# Antibody design review: a UBC core domain-containing protein

The starting design is an antibody Fv that sits across a stretch of loops and a neighboring helix on a eukaryotic UBC core domain-containing protein. All structures and effects on binding here are predictions, not measurements.

Target: MLLYLGLMTLLGMVVSTFKLTLQFSEDYPNKPPTVRFVSRMFHPNIYADGSICLDILQNQWSPIYDVAAILTSIQSLLCDPNPNSPANSEAARMFSENKRDYNRRVREVVEQSWTAD

Starting design: VH: QVQLVQSGAEVKKPGSSVKVSCKASGGTFSRSAISWVRQAPGQGLEWMGWILPFSGYTNYAQKFQGRVIITADESSNTAYMELNSLKSEDTAVYYCAKITYTEVKTGGGYDSEMEAIWGQGTMVTVSS VL: DIVLTQTPLSLPVSLGDQASISCRSSQSLLYSNGNTWFHWYLQKPGQSPKLLIYKVSNRESGVPDRFSGSGSGTDFTLKISRVEAEDLGVYFCSQESSKSALTFGAGTKLELK

Predicted starting complex, target first:
């Protein structure tokens, strides 16, 4: 399943969209779906292959979670990284030590996604 | 070792609102769901809704949609359930619960262990 | 929505008896790997529900082996091989799913004759 996850500012300004895939196995909902970003990402909790370090998709799964719960949790993770669970050590270090450079790099990746369409 | 401690008993008039708190102590307020379940005197258990404290995402039972508001304050490890437009049939013990599953490798198969932690309950009495 | 129907609603016993409690689901809870998010709780007067059996047949830590759970699909059973005084109370079955979230049976009161 191919989905687009959009981010919107408080004032409804520029919307960044990221492409991701959800793959549901025959074991779903006993196991979470496999979720990967297709879009290039720079984020402490997103691996280079697009997979996501998020506990509800790993060892804190529950069959009560629907797709909306998964997507809103990913949106919250994009906005509020967990530096103590690094999937991208450069991004995690930058987020912790130099937030201005981190924000600049994130903006560059977002702008690149606009041109890659 | 995580405990859920709820606010004290309340007596309310019909038409008013109640807000019950549920605080996690002895551990982290994890990113897993917190559910609210009520039990009228002599009756069974009725699920009201759940919240993911990290994202604020809520799922409400249809019966309570429009009357219940579930919130969480991750910084204080506290979840809240507010029930509006109270009626006498809302007299019940209100529980919060945290139900989590942890993957356990057992040879070549997938398995998980369940942990179910319930608060002590909060009696809400609605009477004229 | 998924409805759980418990029988009986009241089960009078003598200490030492075998007891059997049934729970029927309105929809199959069987998944491809045999996993089923179906549980049993015991609630004693004035207390919160306590997890007894999870995922059909797994005893929670501290639960005596006289308790056993079984079943598949729509039909589930809790058995107590020899009832003791501390086993008295109300037993609830429950299920979890993304569609119906948490649902509970009406309860079975295990009580002395």
């Amino acid at each position: 399943m191919l989905l687009y996850l959009g981010l919107m500012t408080l004032l409804g300004m520029v919307v960044s969209t990221f492409k991701l895939t959800l793959q549901f196995s025959e074991d779903y909902p006993n196991k979470p779906p496999t979720v990967r970003f297709v879009s290039r990402m720079f984020h402490p909790n997103i691996y280079a292959d697009g997979s996501i370090c998020l506990d509800i998709l790993q060892n804190q799964w529950s069959p009560i979670y629907d797709v909306a719960a998964i997507l809103t949790s990913i949106q919250s993770l994009l906005c509020d990284p967990n530096p103590n669970s690094p999937a991208n050590s450069e991004a995690a270090r930058m987020f912790s030590e130099n937030k201005r450079d981190y924000n600049r790099r994130v903006r560059e990746v977002v702008e690149q996604s606009w041109t890659a369409d | 070792q995580v405990q859920l401690v709820q606010s004290g008993a309340e007596v309310k008039k019909p038409g008013s609102s109640v807000k019950v708190s549920c605080k996690a102590s002895g551990g982290t307020f994890s990113r897993s769901a917190i559910s609210w379940v009520r039990q009228a005197p002599g009756q069974g258990l009725e699920w009201m809704g759940w919240i993911l404290p990290f994202s604020g995402y809520t799922n409400y039972a249809q019966k309570f949609q429009g009357r219940v508001i579930i919130t969480a304050d991750e910084s204080s490890n506290t979840a809240y359930m507010e029930l509006n437009s109270l009626k006498s049939e809302d007299t019940a013990v209100y529980y919060c619960a945290k139900i989590t599953y942890t993957e356990v490798k057992t040879g070549g198969g997938y398995d998980s262990e369940m942990e179910a932690i319930w608060g002590q309950g909060t009696m809400v009495t609605v009477s004229s | 929505d998924i409805v759980l129907t418990q029988t009986p609603l009241s089960l009078p016993v003598s200490l030492g008896d075998q007891a059997s409690i049934s729970c029927r689901s309105s929809q199959s809870l069987l998944y491809s790997n045999g996993n089923t998010w179906f549980h049993w709780y015991l609630q004693k007067p004035g207390q919160s529900p306590k997890l007894l059996i999870y995922k059909v047949s797994n005893r929670e830590s501290g639960v005596p082996d006289r308790f056993s759970g079984s079943g598949s699909g729509t039909d589930f059973t809790l058995k107590i091989s020899r009832v003791e005084a501390e086993d008295l109370g109300v037993y609830f079955c429950s299920q979890e799913s993304s569609k119906s979230a948490l649902t509970f049976g009406a309860g079975t009161k295990l009580e002395l004759k």

Antibody residues carry H: for the heavy chain or L: for the light chain, target residues have no prefix, and numbering is sequential along each chain.

CDR-H2 lies along the target helix running from Ala68 to Leu77. The adjoining loop, Ser62 to Asp66, meets both chains: H:Ala33 and H:Trp50 touch Tyr65, H:Tyr101 rests on Ser62 and Pro63, and CDR-L3 covers Ile64. CDR-L1 faces another loop, Glu26 to Lys31. Each step mutates the parent, meaning the best design so far, and is judged against it.

## 1. H:L52E

H:Leu52, in CDR-H2, packs against Tyr65 and Ala69. With glutamate in its place, computed binding goes down, and the parent stays.

The glutamate finds no stable contact. H:Ser32 gains a hydrogen bond to Gln60, but H:Phe54 leaves the helix and L:Leu102 leaves Ile64. A carboxylate is probably a poor match for an aromatic ring and a methyl group, which offer little to replace the water it sheds.

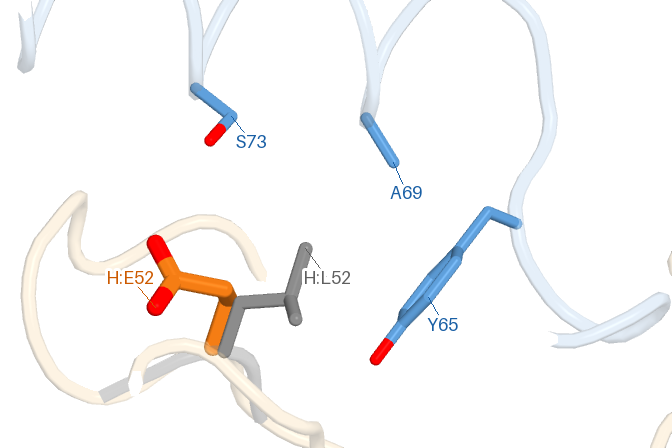
H:L52E near Tyr65, Ala69 and Ser73, with the old side chain in gray, the new one in orange and target residues in blue. Dashes in these pictures mark polar contacts in a single prediction; the description keeps to bonds found in a majority of the models.

## 2. H:F54W

Further along CDR-H2, H:Phe54 rests on the helix at Ser76 and Leu77. The tryptophan variant ranks worse and is set aside.

The larger ring keeps both contacts, reaches Leu54 and Asp80, and hydrogen-bonds to Asp80, while L:Leu102 loses Ile64. The local contacts do not explain the decline, and they show that touching more of the target need not improve a design.

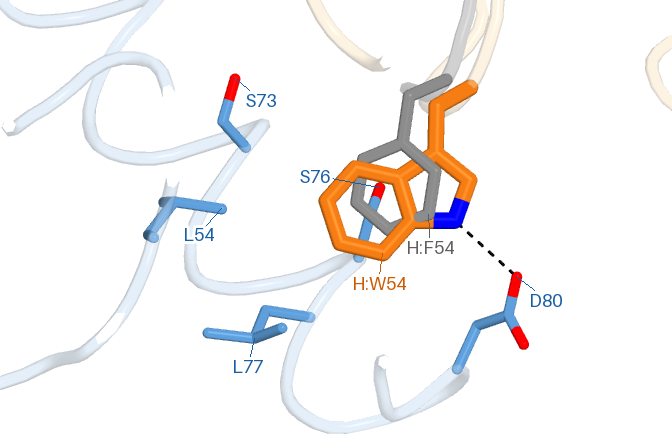
H:F54W with Leu54, Ser73, Ser76, Leu77 and Asp80.

## 3. H:S55R

H:Ser55, also in CDR-H2, touches Thr72. Arginine is predicted to be tolerated, with essentially no change, so the parent is retained.

The long side chain trades Thr72 for Ser76 and Cys79. H:Phe54 loses its helix contacts, while H:Ser30 and H:Arg31 form new hydrogen bonds. These gains and losses may simply cancel.

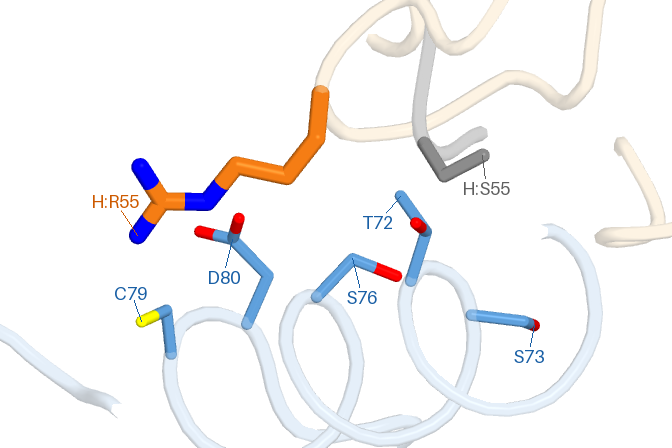
H:S55R with Thr72, Ser73, Ser76, Cys79 and Asp80.

## 4. H:L52F and H:Y57F

H:Leu52 contacts Tyr65 and Ala69, while H:Tyr57 lies over Ala68, Ala69 and Thr72 and hydrogen-bonds to Asp66. With phenylalanine at both CDR-H2 positions, predicted affinity decreases sharply, and the pair is dropped.

The variant has no reliable placement on the target. Crowding at position 52 or loss of the tyrosine hydroxyl could be responsible, but this step cannot separate them.

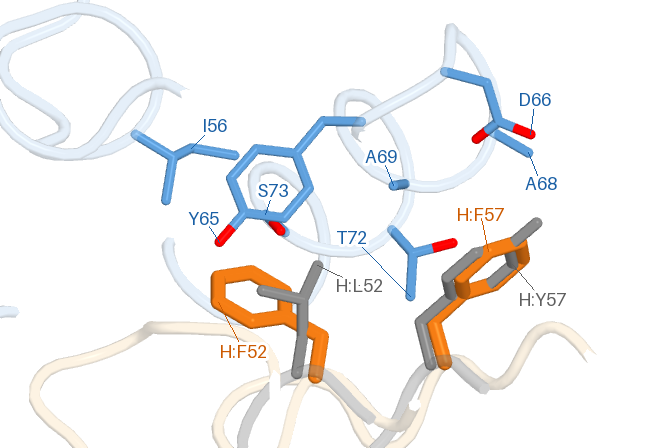
H:L52F and H:Y57F with Ile56, Tyr65, Asp66, Ala68, Ala69, Thr72 and Ser73.

## 5. H:L52S

This mutation puts a small polar residue where H:Leu52 meets Tyr65 and Ala69. The variant is predicted to bind more weakly, and leucine stays.

Its binding geometry is uncertain. Taken with the glutamate result, this suggests that the patch needs the nonpolar bulk leucine supplies.

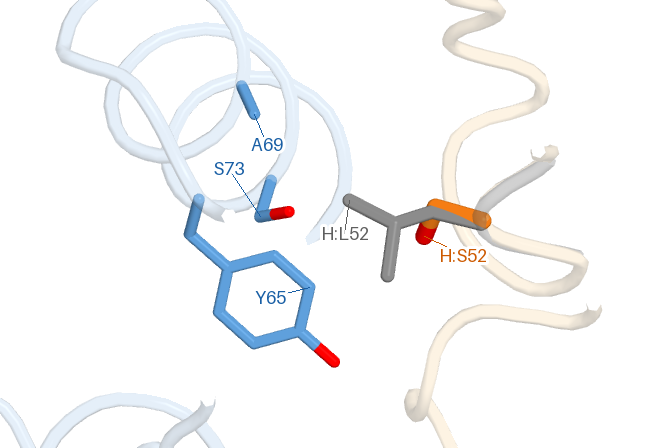
H:L52S with Tyr65, Ala69 and Ser73.

## 6. L:S97W

L:Ser97, in CDR-L3, only grazes Pro63 and Ile64. Tryptophan here is predicted to be damaging and is not kept.

No dependable pose emerges. Slight contact need not mean spare room: the bulky ring might disturb the adjacent L:Glu96 and L:Ser98, both of which touch Ile64.

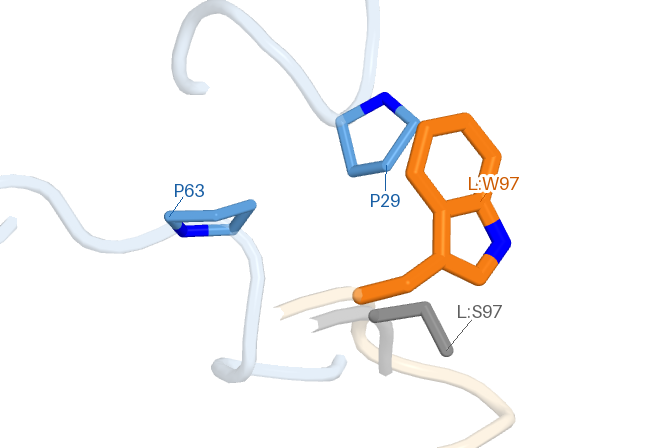
L:S97W with Pro29 and Pro63.

## 7. H:Y57Q

H:Tyr57 combines a hydrogen bond to Asp66 with packing on Ala68, Ala69 and Thr72. When it becomes glutamine, the design ranks worse, leaving the parent in place.

The prediction does not settle on a complex. Glutamine can donate a hydrogen bond, but it probably cannot also cover the small helix side chains as a flat ring does.

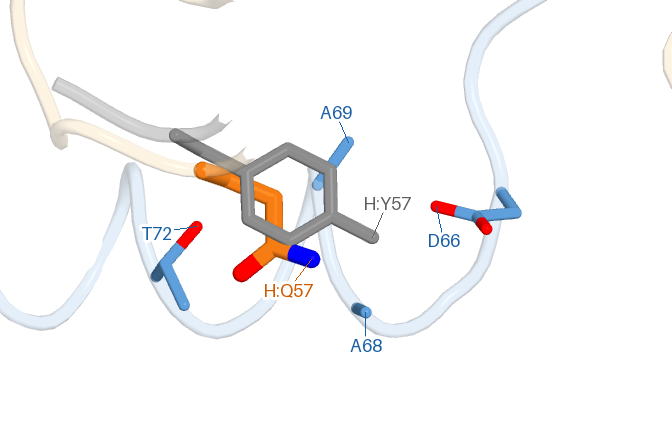
H:Y57Q with Asp66, Ala68, Ala69 and Thr72.

## 8. H:S55L

Leucine replaces H:Ser55, the CDR-H2 residue against Thr72. Computed binding goes down steeply, and the mutation is discarded.

There is no trustworthy pose to inspect. Size alone is an unlikely cause, since arginine is tolerated. Leucine branches close to the backbone and may crowd the helix where a slender, flexible chain can turn away.

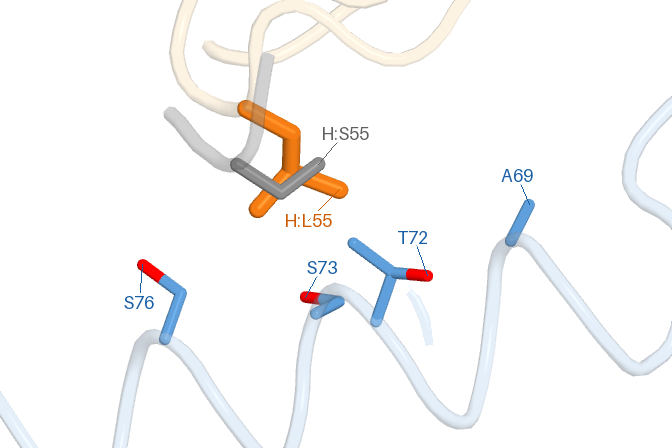
H:S55L with Ala69, Thr72, Ser73 and Ser76.

## 9. H:E103I and L:N33F

H:Glu103, in CDR-H3, makes only marginal contact with Asn59. L:Asn33, in CDR-L1, touches Asp27 and hydrogen-bonds to Asn30. Together, the mutations are predicted to be advantageous, and this variant becomes the parent.

H:Ile103 packs against Lys31, Pro32 and Trp61, and L:Phe33 lies on Glu26 and Asp27, giving up the bond to Asn30. Elsewhere, H:Ser30 and H:Arg31 gain hydrogen bonds to Gln60 and Asp55, and H:Phe54 lifts off the helix. Burying more nonpolar surface plausibly helps, though neither mutation can be credited alone.

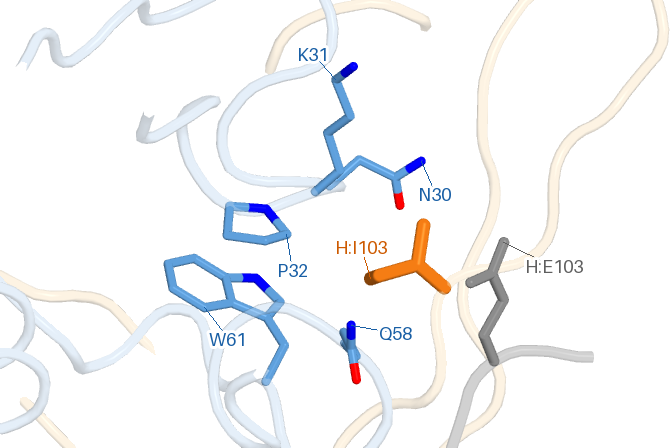
H:E103I with Asn30, Lys31, Pro32, Gln58 and Trp61.

## 10. L:W37F

In the new parent, the framework residue L:Trp37 packs against Pro29, Asn30 and Pro63. Predicted affinity increases with phenylalanine, which is carried forward.

The smaller ring touches the same residues, and the only other change is that H:Arg31 loses Leu77. Phenylalanine may fit more comfortably between the prolines, but the contacts give no clear reason for the gain.

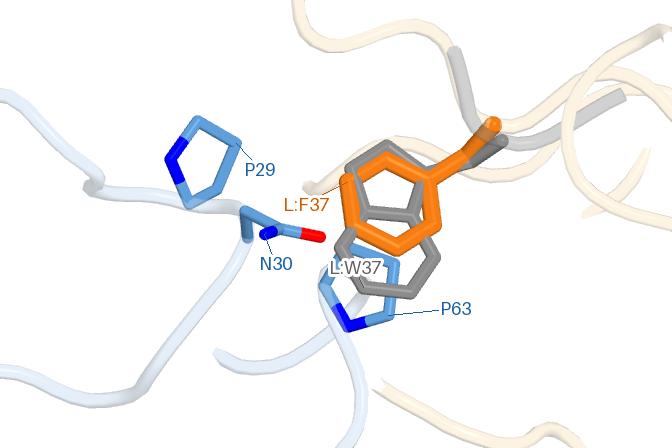
L:W37F with Pro29, Asn30 and Pro63.

## 11. H:Y101V

H:Tyr101, in CDR-H3, packs along Trp61, Ser62 and Pro63 and forms a backbone-to-backbone hydrogen bond with Trp61. The valine variant is predicted to bind much more weakly and is rejected.

Its position on the target is unresolved. Valine could in principle keep the backbone bond, so the likelier loss is the broad ring that covers this loop and may help hold the backbone in register.

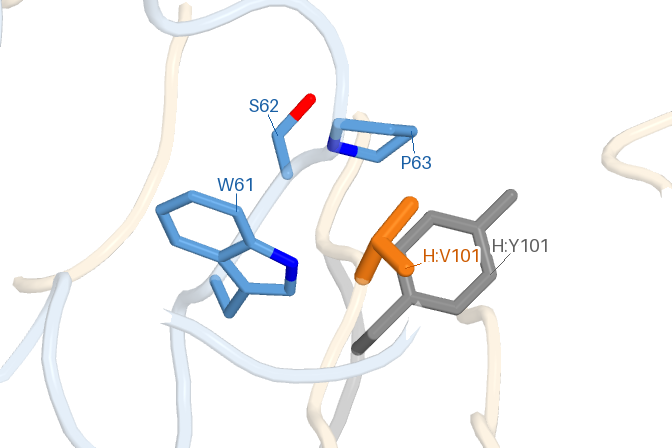
H:Y101V laid onto the parent's pose, with Trp61, Ser62 and Pro63.

## 12. H:Y57F and H:S112A

H:Tyr57 lies on the helix and hydrogen-bonds to Asp66, while H:Ser112, in CDR-H3, hydrogen-bonds to Asn30. Each mutation removes a hydroxyl. The double mutant ranks far worse, and both hydroxyls are retained.

No convincing complex is predicted. Losing either hydrogen bond could matter. H:Y57F also appears in the large decline of step 4, which casts suspicion on it without isolating its effect.

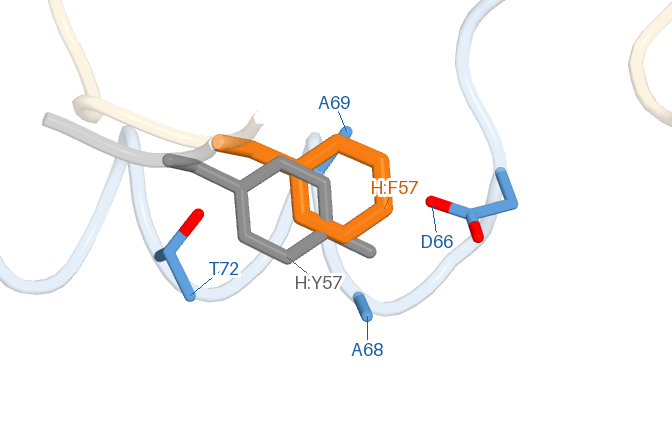
H:Y57F laid onto the parent's pose, with Asp66, Ala68, Ala69 and Thr72.

## 13. H:S112L and L:S98Q

H:Ser112 bonds to Asn30, and L:Ser98, in CDR-L3, makes a backbone-to-backbone hydrogen bond with Pro63. This combination is predicted to be severely damaging, so the parent stands.

The pose is again uncertain. Leucine removes a hydroxyl and adds bulk beside Asn30, whereas glutamine need not break a backbone bond. That points tentatively to position 112, although either mutation could contribute.

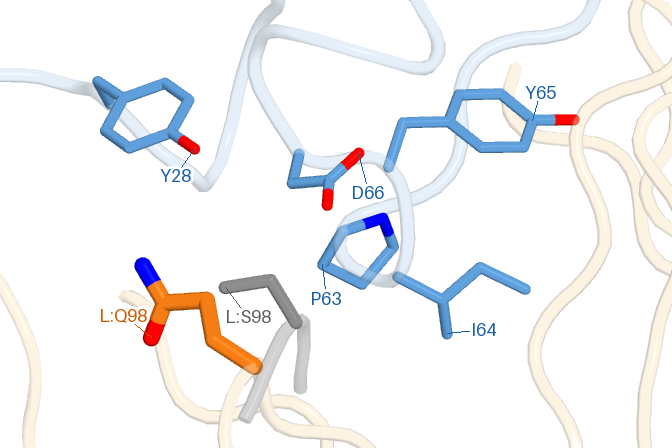
L:S98Q laid onto the parent's pose, with Tyr28, Pro63, Ile64, Tyr65 and Asp66.

## 14. L:S98K

L:Ser98, whose backbone bonds to that of Pro63, now changes on its own to lysine. Computed binding goes up, making this the new parent.

L:Lys98 keeps the backbone bond and packs against Tyr65 and Asp66, and H:Arg31 regains Leu77. The long side chain probably adds useful packing, and its positive charge may suit Asp66, although no salt bridge is evident. With room for lysine here, H:S112L looks the likelier problem in step 13.

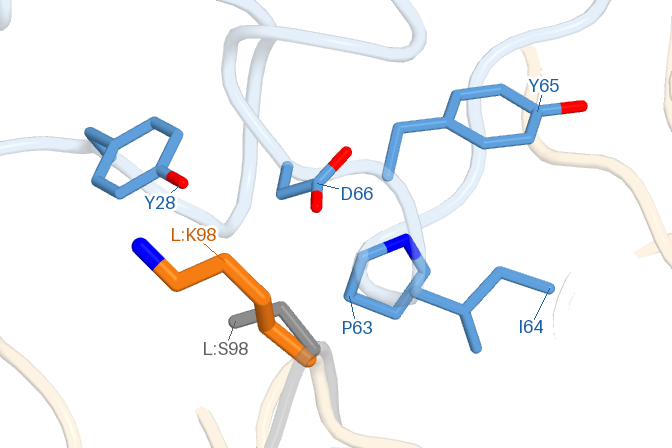
L:S98K with Tyr28, Pro63, Ile64, Tyr65 and Asp66.

## 15. H:T102S and L:Y31L

H:Thr102, in CDR-H3, touches Asn59 and hydrogen-bonds to its backbone. L:Tyr31, in CDR-L1, rests on Pro29. With both mutations, predicted affinity decreases markedly, and the variant is not adopted.

It cannot be placed on the target with confidence. Serine keeps threonine's hydroxyl but lacks its methyl, and leucine removes an aromatic face, so packing could suffer at either site.

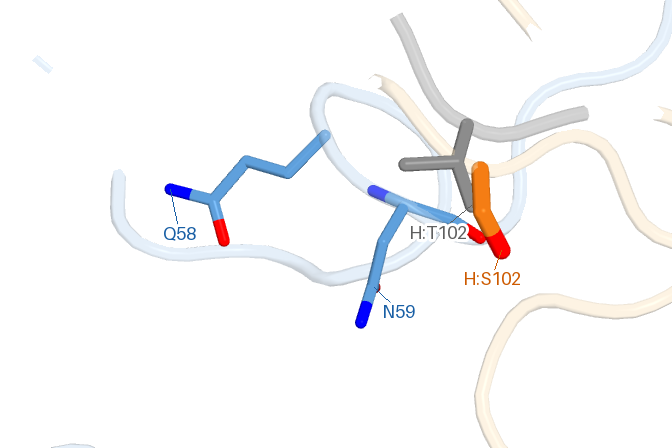
H:T102S laid onto the parent's pose, with Gln58 and Asn59.

## 16. L:Y31L

Here L:Tyr31, the ring against Pro29, becomes leucine while H:Thr102 is left intact. The design ranks far worse, and tyrosine stays.

Once more no reliable pose is found. This mutation is enough to account for the decline in step 15, leaving the effect of H:T102S unknown. Aromatic rings pack well against proline, and leucine's branched shape is probably a poor substitute.

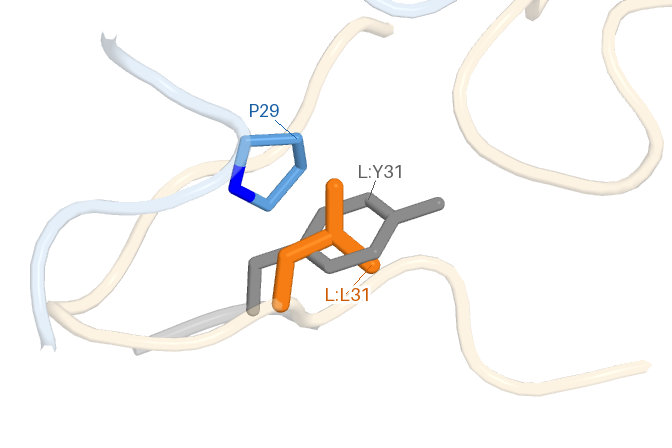
L:Y31L laid onto the parent's pose, with Pro29.

## The resulting design

The best design is the one from step 14, carrying H:E103I, L:N33F, L:W37F and L:S98K. It ranks far better than the start, and its interface is predicted with confidence.

Final design: VH: QVQLVQSGAEVKKPGSSVKVSCKASGGTFSRSAISWVRQAPGQGLEWMGWILPFSGYTNYAQKFQGRVIITADESSNTAYMELNSLKSEDTAVYYCAKITYTIVKTGGGYDSEMEAIWGQGTMVTVSS VL: DIVLTQTPLSLPVSLGDQASISCRSSQSLLYSFGNTFFHWYLQKPGQSPKLLIYKVSNRESGVPDRFSGSGSGTDFTLKISRVEAEDLGVYFCSQESKKSALTFGAGTKLELK

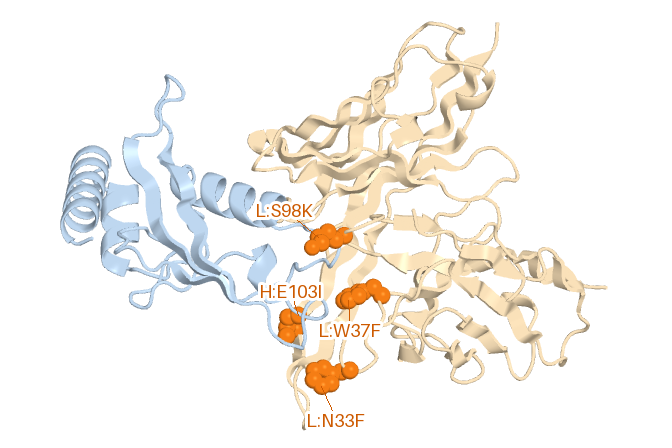
The final complex, with the target in pale blue, the antibody in pale orange and side chains that differ from the start as orange spheres.

## What this target wants

The predictions favor aromatic rings against the target's loop prolines: tyrosine at L:31 on Pro29, tyrosine at H:101 along Trp61 and Pro63, and phenylalanine over tryptophan at L:37. Nonpolar residues at H:103, facing Lys31, Pro32 and Trp61, and at L:33, facing Glu26 and Asp27, are favored as a pair.

Around Tyr65 and the helix, they favor leucine at H:52, tyrosine at H:57 to cover the helix and bond to Asp66, and lysine at L:98 to reach Tyr65 and Asp66. The backbone bonds to Trp61 and Pro63 look worth preserving. So does the bond from H:Ser112 to Asn30, though that evidence comes only from double mutants.

The predictions argue against glutamate or serine at H:52, glutamine at H:57, leucine at H:55, tryptophan at H:54 or L:97, and aliphatic replacements for L:Tyr31 or H:Tyr101. The framework residue H:Glu74 sits near the like-charged Asp80, a possible repulsion that remains untested.